# An antibody Fv against the endoribonuclease YbeY

The target is YbeY from the Parcubacteria group, a member of a bacterial enzyme family involved in ribosomal RNA maturation.

Target sequence: MKGTILHTPKNISFAKRIVKCLPQAIAKRLPAEISVVSVSTAESRALNRRYRKKNTATNVLSFRYSKEYGEILVCPAVIRAEAKAQGHSFEYQMTWMIVHGMLHLSGVHHEQSALAEKKFSRVEQEILEQFRNGPPRHHHRR

Starting Fv: VH: EVQLVQSGAEVKKPGASVKVSCKASGYTFTNYLMHWVRQAPGQGLEWMGRISIYSGRTNYAQKFQGRVTMTRDTSISTAYMELSRLRSDDTAVYYCARQNLFYWGQGTLVTVSS VL: QSVLTQPPSVSEAPRQRVTISCSGSSSNFGNSLAHWYQQLPGKAPKLLIYYDPLRSAGVSDRFSGSKSGTSASLAISGLQSEDEADYYCAAPDSDKPHMVFGGGTKLTVL

Structure prediction before any mutation:
Amino acid sequence: MKGTILHTPKNISFAKRIVKCLPQAIAKRLPAEISVVSVSTAESRALNRRYRKKNTATNVLSFRYSKEYGEILVCPAVIRAEAKAQGHSFEYQMTWMIVHGMLHLSGVHHEQSALAEKKFSRVEQEILEQFRNGPPRHHHRR
Amino acid sequence: EVQLVQSGAEVKKPGASVKVSCKASGYTFTNYLMHWVRQAPGQGLEWMGRISIYSGRTNYAQKFQGRVTMTRDTSISTAYMELSRLRSDDTAVYYCARQNLFYWGQGTLVTVSS
Amino acid sequence: QSVLTQPPSVSEAPRQRVTISCSGSSSNFGNSLAHWYQQLPGKAPKLLIYYDPLRSAGVSDRFSGSKSGTSASLAISGLQSEDEADYYCAAPDSDKPHMVFGGGTKLTVL
């Protein structure tokens, strides 16, 4: 299985392990390289307004440029606020949003029906469970 | 505020090498990629390559493969581009630019003449 | 070598509107988001527009960007003499995690 190269900022480097948690059906559909890009709330809001017609900041947007390259735009401020509201760590919430973006880049689940959404969520949770069962990242402790 | 401050102009002879530096400030250096772009006199912008500051992984434009080396020193927040076996058509202004080319250095003129 | 095509020059009268095009193919530009740069003589390029519609901080709302299919456009309304510059589009390459530039467009305000 050829692995996708996931480029991350240093403060999100824990997310690189996600590529090892992907089902083969997802992994083979991903772009060969993916960059995680941090955006501000203002940038997230403007992009969300342009592409999703919602004038509010969002946690994640993804853009597939080619079979070889895509980007996952994350808004750490929104993700941190949502993590706090849901009782999650920032690391868990960010990992979840990057998994969410990767599934969209794979083209596996579009929002066409309730059944499609349930399948998307199931795959998403399976990946997150695989991620939690891996060895902890000790250099991220304190 | 984000700043990228490059080393000064250089004059080189054909066959030599040049190493241009780009010192970053105003942001977390390791959170962004760094691009290098050049512009020959009277010409357009030409992408040379990029480096992931965190990992050190590079991608070079085919034209420069084998002649360019991009590195960084995270302890002093500085990126480097080295171009070897210079020839007269390498005369250009060389720019560093932060990921997605949003912030640019002031440029470094490299003149290659015999 | 540029893979994005821009007109070499455009001109228009003061206070009018000009559009600068940037085009590619469905294989190299169809899904990419465009960035636009202004380069004044002797200066480094300055980001105007990014990810298609986003305007950089401090950039006048006279500048706007759009993209449809394989064609991106930079529009400048209310032209002023200080808008005379070279304008470049850029985007991620369709094949590798590289960036590509258009050839640049010289804007003259007559």

The site spans a sheet face carrying Ile5, His7, Glu33, Ser35, Tyr69 and Glu71, the adjoining loops, and a helix presenting Glu43, Leu47, Arg50 and Tyr51. Target residues have no prefix, while binder residues carry H: (heavy) or L: (light) and are numbered sequentially along each chain. All structures and binding effects here come from computational prediction rather than experiment.

## The sheet face and its neighbouring helix

Swapped into the starting design, H:Arg50Pro, L:Leu33Gly and L:Tyr50Ile greatly impair predicted binding. Originally, H:Arg50 forms a salt bridge with Glu33, L:Leu33 rests against Tyr51 and Phe63, and L:Tyr50 hydrogen-bonds to Glu43. The mutant gives up the groups that make these contacts and has no reliably modelled pose, though no single replacement can be blamed.

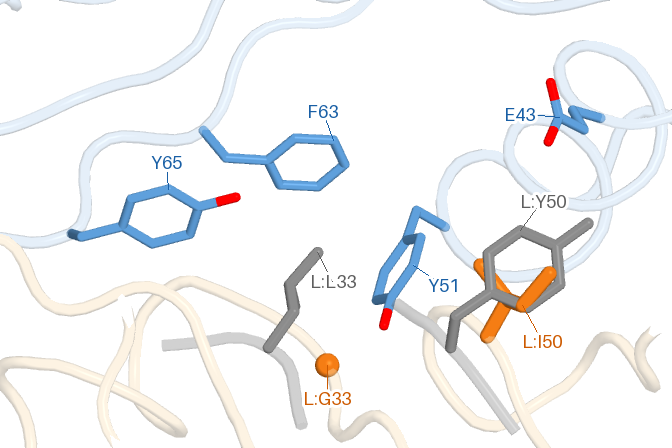
L:Leu33Gly and L:Tyr50Ile on the earlier pose, with old side chains gray, new ones orange, and target Glu43, Tyr51, Phe63 and Tyr65 blue. The close-ups each come from a single predicted structure, whose polar contacts are dashed; only those that persist from model to model count as bonds in the text.

The mutant with H:Leu33Met and H:Gln99Asn is predicted to bind better than the start and becomes the running best. The leucine touches only His7, whereas the longer, flexible methionine also reaches Tyr69. In CDR-H3, a glutamine that grazes Val36 and Val37 gives way to a shorter amide that hydrogen-bonds to Ser35 and Tyr69. Either could account for the gain. Elsewhere, H:Asn31 gains bonds to Lys16 and the Thr8 backbone, while H:Arg50 loses its salt bridge.

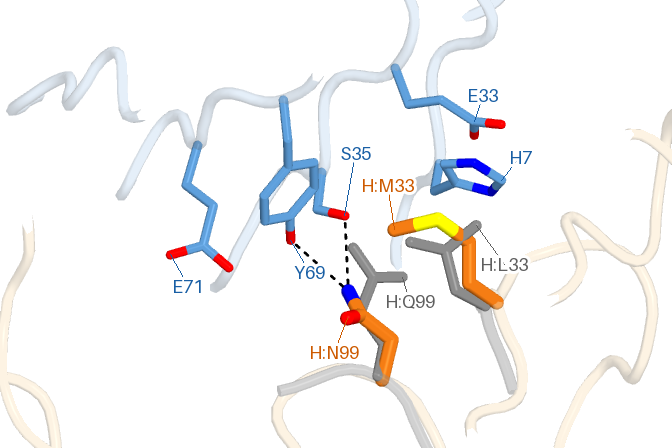
H:Leu33Met and H:Gln99Asn near target His7, Ser35 and Tyr69, with the old binder laid onto the new pose.

Put simply, H:Ser55Ala makes the modelled binder stick far more tightly, and it is kept. Both side chains lie against Ile5, but alanine has no hydroxyl to accommodate beside that hydrocarbon. Nearby, H:Ser52 gains a hydrogen bond to Glu33, suggesting that CDR-H2 seats better.

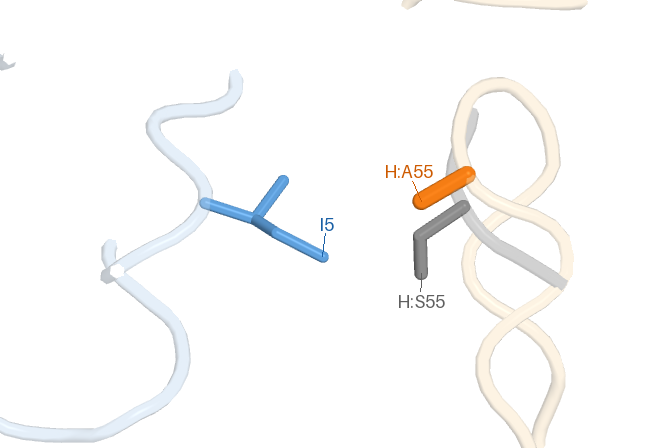
H:Ser55Ala beside target Ile5.

## Light-chain loops and heavy-chain edges

Introduced together, H:Arg50Lys, L:Asp52Ile and L:Asp93Glu sharply weaken predicted binding. L:Asp52 both hydrogen-bonds to and lies against target Tyr51, while isoleucine offers only a backbone bond. The other two replacements preserve charge and remain marginal contacts. Packing of L:Pro53 on Leu47 and L:Pro92 on Tyr69 also disappears, so the cost may be spread across the light chain.

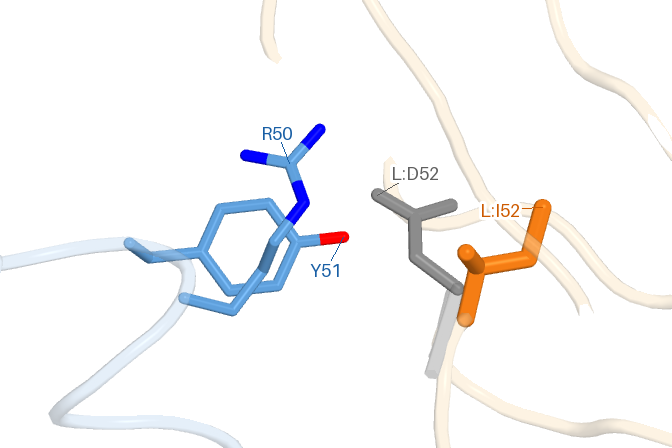
L:Asp52Ile beside target Arg50 and Tyr51.

Compared with the running best, L:Ser94Arg is computed to bind far worse. Either residue merely brushes Tyr65 and Ser66. The pose shifts, but the local contacts do not explain the loss.

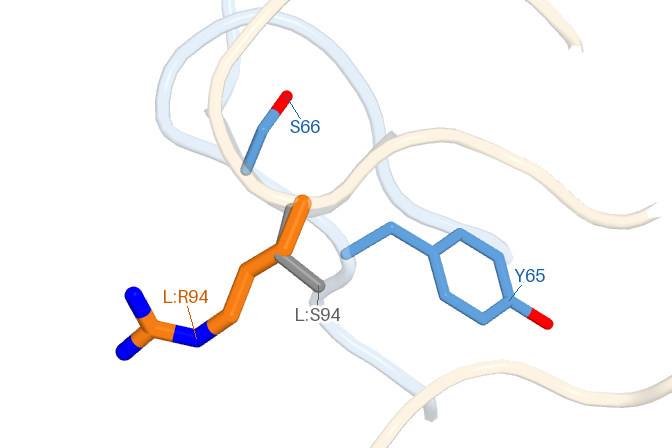
L:Ser94Arg beside target Tyr65 and Ser66.

With H:Thr28Ser, H:Tyr32Arg and L:Pro53Arg, the binder is expected to hold much less tightly. Beforehand, H:Thr28 skims Lys10, H:Tyr32 skims His7 and Pro9, and L:Pro53 sits on Leu47. No dependable pose emerges afterwards. Positive charge may be unwelcome near Lys10 or against nonpolar Leu47.

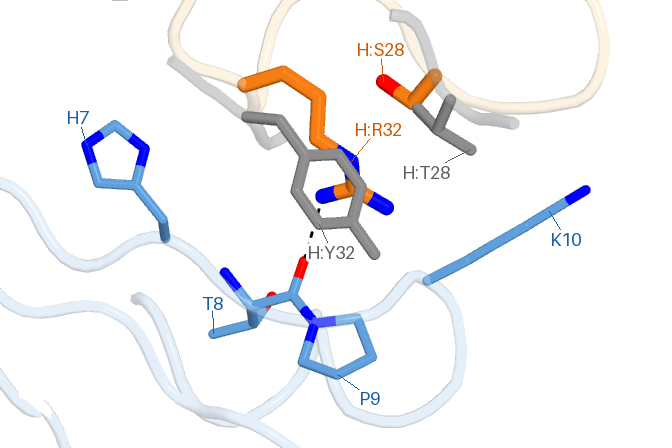
H:Tyr32Arg and H:Thr28Ser along target His7 to Lys10.

Placing L:Tyr50Ala, L:Ser94Thr and L:Lys96Arg in the running best severely reduces predicted binding. Alanine cannot reproduce the tyrosine's hydrogen bond to Glu43, and the two CDR-L3 positions stay peripheral, near Ser66. Glu33 loses its bonds to H:Ser52 and H:Arg57, and L:Pro92 leaves Tyr69. A new salt bridge from L:Asp52 to target Arg50 apparently cannot compensate.

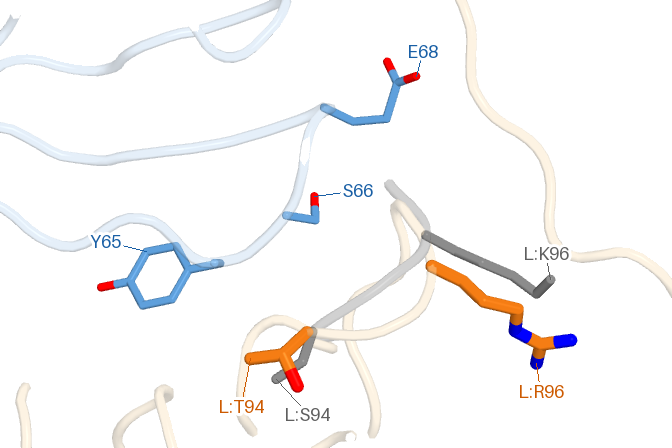
L:Ser94Thr and L:Lys96Arg near target Tyr65, Ser66 and Glu68.

The mutant combining H:Ser52Thr and L:Asp52Tyr is predicted to bind far worse. The original small polar residues hydrogen-bond to Glu33 and Tyr51, respectively. Extra bulk could crowd either contact, although the mutant cannot be placed reliably enough to tell.

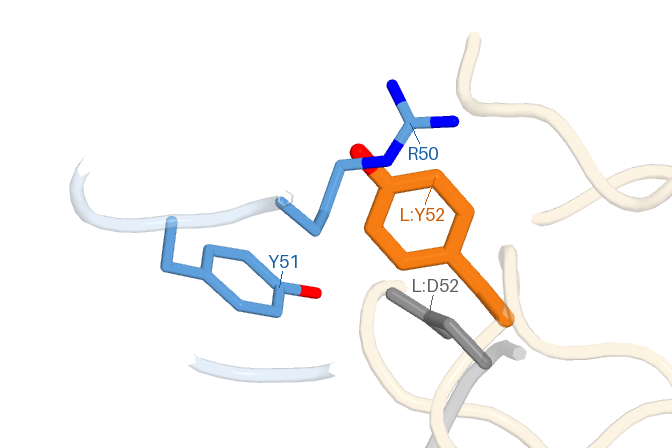
L:Asp52Tyr beside target Arg50 and Tyr51.

L:Asp52Phe with L:Pro53Gln greatly loosens the modelled hold on the target. Phenylalanine's side chain cannot hydrogen-bond to Tyr51, and glutamine brings a polar group where proline meets Leu47. Both are plausible costs, but the resulting pose is uncertain.

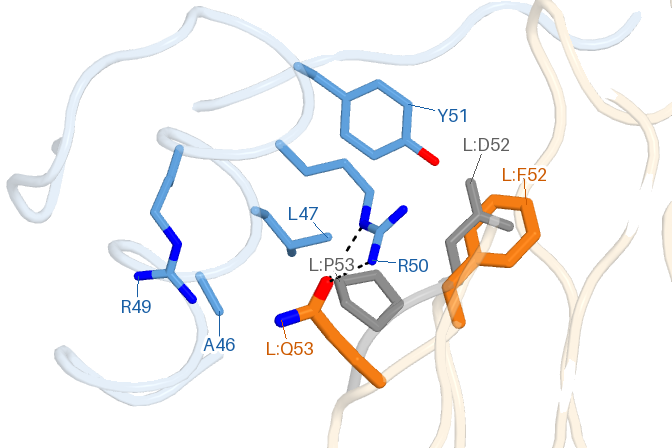
L:Asp52Phe and L:Pro53Gln near target Ala46, Leu47, Arg50 and Tyr51.

## Around Tyr69 and the adjoining loop

Swapped in alone, H:Met33Tyr strongly impairs predicted binding. In the running best, methionine fits among His7, Glu33 and Tyr69. Tyrosine yields no trustworthy pose, probably because a broad, rigid ring cannot follow the same path.

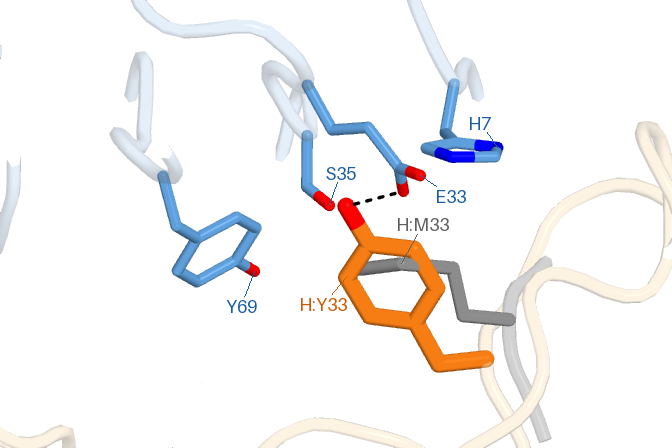
H:Met33Tyr among target His7, Glu33, Ser35 and Tyr69.

Against the running best, L:Asp95Pro has far worse computed binding. Aspartate lightly touches Ser66, Lys67 and Glu68, and proline only Ser66. L:Pro92 also loses Tyr69, so the constrained backbone may reshape CDR-L3.

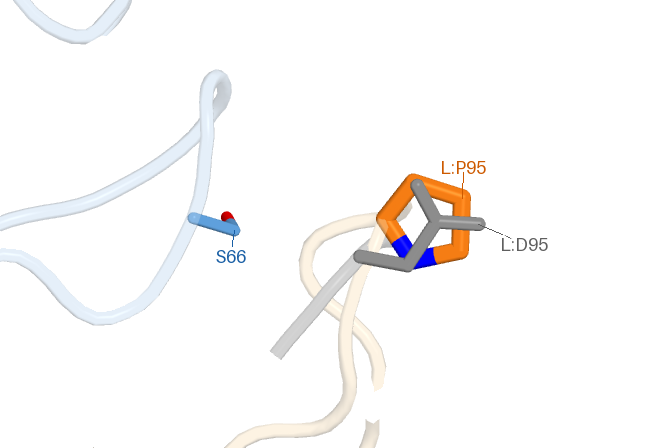
L:Asp95Pro beside target Ser66.

L:Tyr50His and L:Ser94Arg together are predicted to make the binder stick much less tightly. The shorter histidine barely reaches Glu43, losing the hydrogen bond. Arginine now rests against Ser66, while H:Met33 loses contact with Glu33. Because L:Ser94Arg is already damaging alone, the histidine's share is unclear.

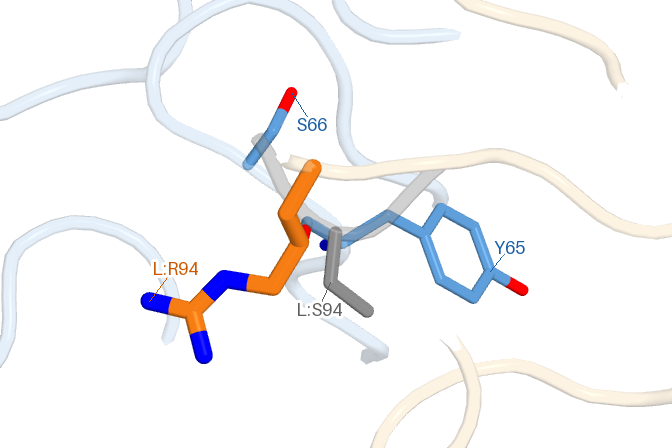
L:Ser94Arg near target Tyr65 and Ser66.

Introducing H:Arg50Glu greatly lowers predicted affinity. Arginine lies at the fringe of Glu33, Glu68 and Tyr69, whereas glutamate makes no lasting contact, plausibly because the two target acids repel it. L:Pro92 and L:Pro97 lose their packing on Tyr69 and Glu68, although L:Asp52 gains a salt bridge to target Arg50.

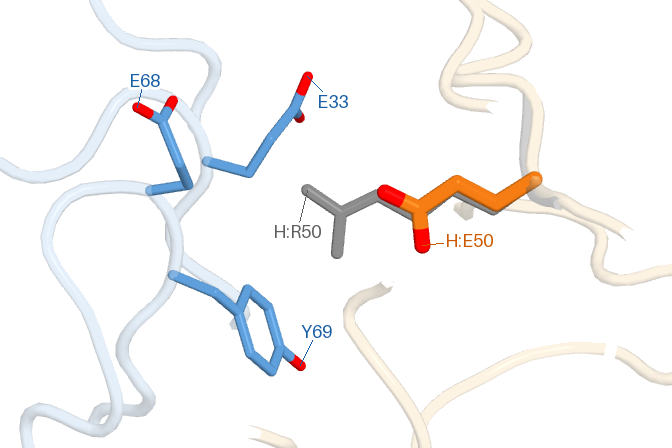
H:Arg50Glu near target Glu33, Glu68 and Tyr69.

The H:Asn100His and L:Asp52Ser mutant is computed to bind far worse. Histidine trades a hydrogen bond to Glu71 for contact with Val37, and neighbouring H:Asn99 loses its bond to Tyr69. Serine still bonds to target Tyr51 but no longer packs against it. New contacts from L:Tyr51 to the helix seem insufficient to offset these losses.

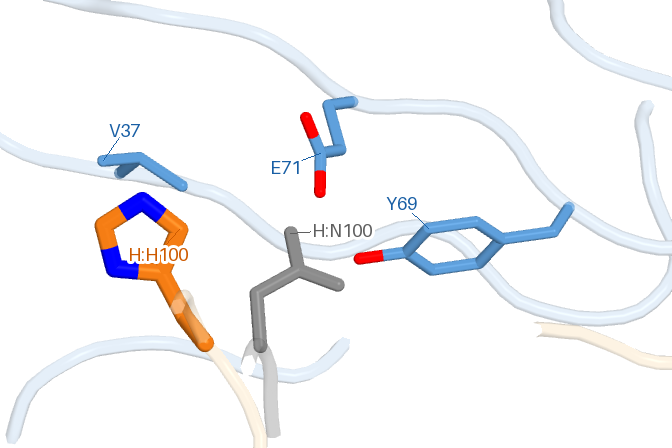
H:Asn100His among target Val37, Tyr69 and Glu71.

## CDR-H1 and the light-chain rim

H:Asn31Tyr, H:Met33Asn and L:Asp95His leave the binder with a much weaker predicted grip. They remove the amide that bonds to Thr8 and Lys16, shorten the side chain spanning His7, Glu33 and Tyr69, and alter a glancing loop contact. Lost CDR-H1 contacts are a likely cause, but there is no reliable pose to confirm it.

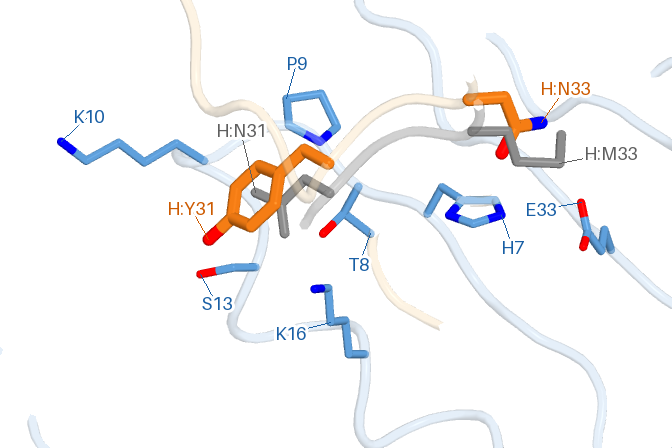
H:Asn31Tyr and H:Met33Asn near target His7, Thr8, Lys16 and Glu33.

Swapped into the running best, H:Asn31Ser, L:Pro53Ile and L:Asp95Gln boost predicted binding, and all three are carried forward. Serine keeps the bond to the Thr8 backbone but gives up Lys16, and glutamine remains as peripheral as aspartate. Isoleucine extends proline's Leu47 contact to Ala46 and Arg50. This broader cover of the helix may explain the gain, though no mutant isolates it.

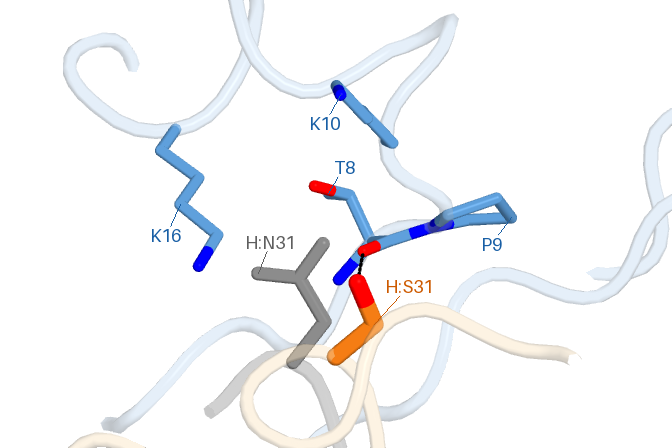
H:Asn31Ser near target Thr8, Pro9, Lys10 and Lys16.

Compared with this new running best, L:Pro92Ala has roughly equivalent predicted binding and is not adopted. Alanine keeps the contact with Tyr65 and loses Tyr69. That same loss in earlier mutants is therefore unlikely to explain their decline by itself.

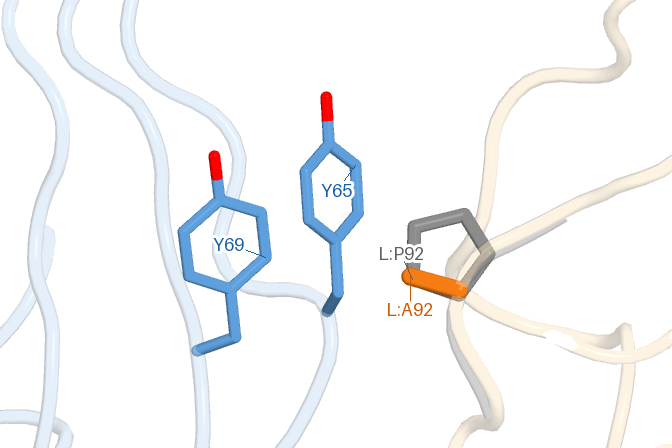
L:Pro92Ala beside target Tyr65 and Tyr69.

## The whole interface

The overall best design carries H:Asn31Ser, H:Leu33Met, H:Ser55Ala, H:Gln99Asn, L:Pro53Ile and L:Asp95Gln. It is predicted to bind far better than the start, with a confidently modelled interface.

Final Fv: VH: EVQLVQSGAEVKKPGASVKVSCKASGYTFTSYMMHWVRQAPGQGLEWMGRISIYAGRTNYAQKFQGRVTMTRDTSISTAYMELSRLRSDDTAVYYCARNNLFYWGQGTLVTVSS VL: QSVLTQPPSVSEAPRQRVTISCSGSSSNFGNSLAHWYQQLPGKAPKLLIYYDILRSAGVSDRFSGSKSGTSASLAISGLQSEDEADYYCAAPDSQKPHMVFGGGTKLTVL

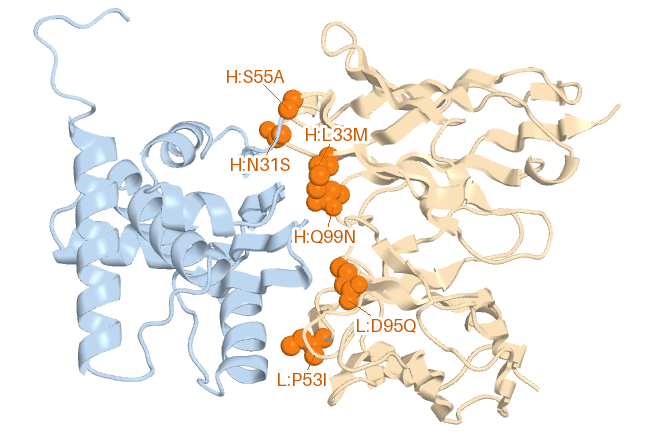
The final complex, with the target pale blue, the binder pale orange and side chains that differ from the start as orange spheres.

On the sheet, the predictions favor flexible nonpolar H:Met33 between His7 and Tyr69, and small nonpolar H:Ala55 on Ile5, the only gain traced to a single replacement. The short amides H:Asn99 and H:Asn100 suit Ser35, Tyr69 and Glu71. Around acidic Glu33 and Glu68, the preferred partners are the hydroxyl of H:Ser52 and the positive charges of H:Arg50 and H:Arg57.

Along the helix, they favor hydrogen bonds from L:Tyr50 to Glu43 and from L:Asp52 to Tyr51, with aliphatic cover from L:Leu33 and L:Ile53, although this evidence comes from combined replacements.

The clearest things to avoid are tyrosine at H:33, glutamate at H:50, arginine at L:94 and proline at L:95. Bulky residues at L:52 and shorter ones at L:50 are also suspect. Even positions that scarcely touch the target can carry a large predicted cost when their charge or backbone freedom changes.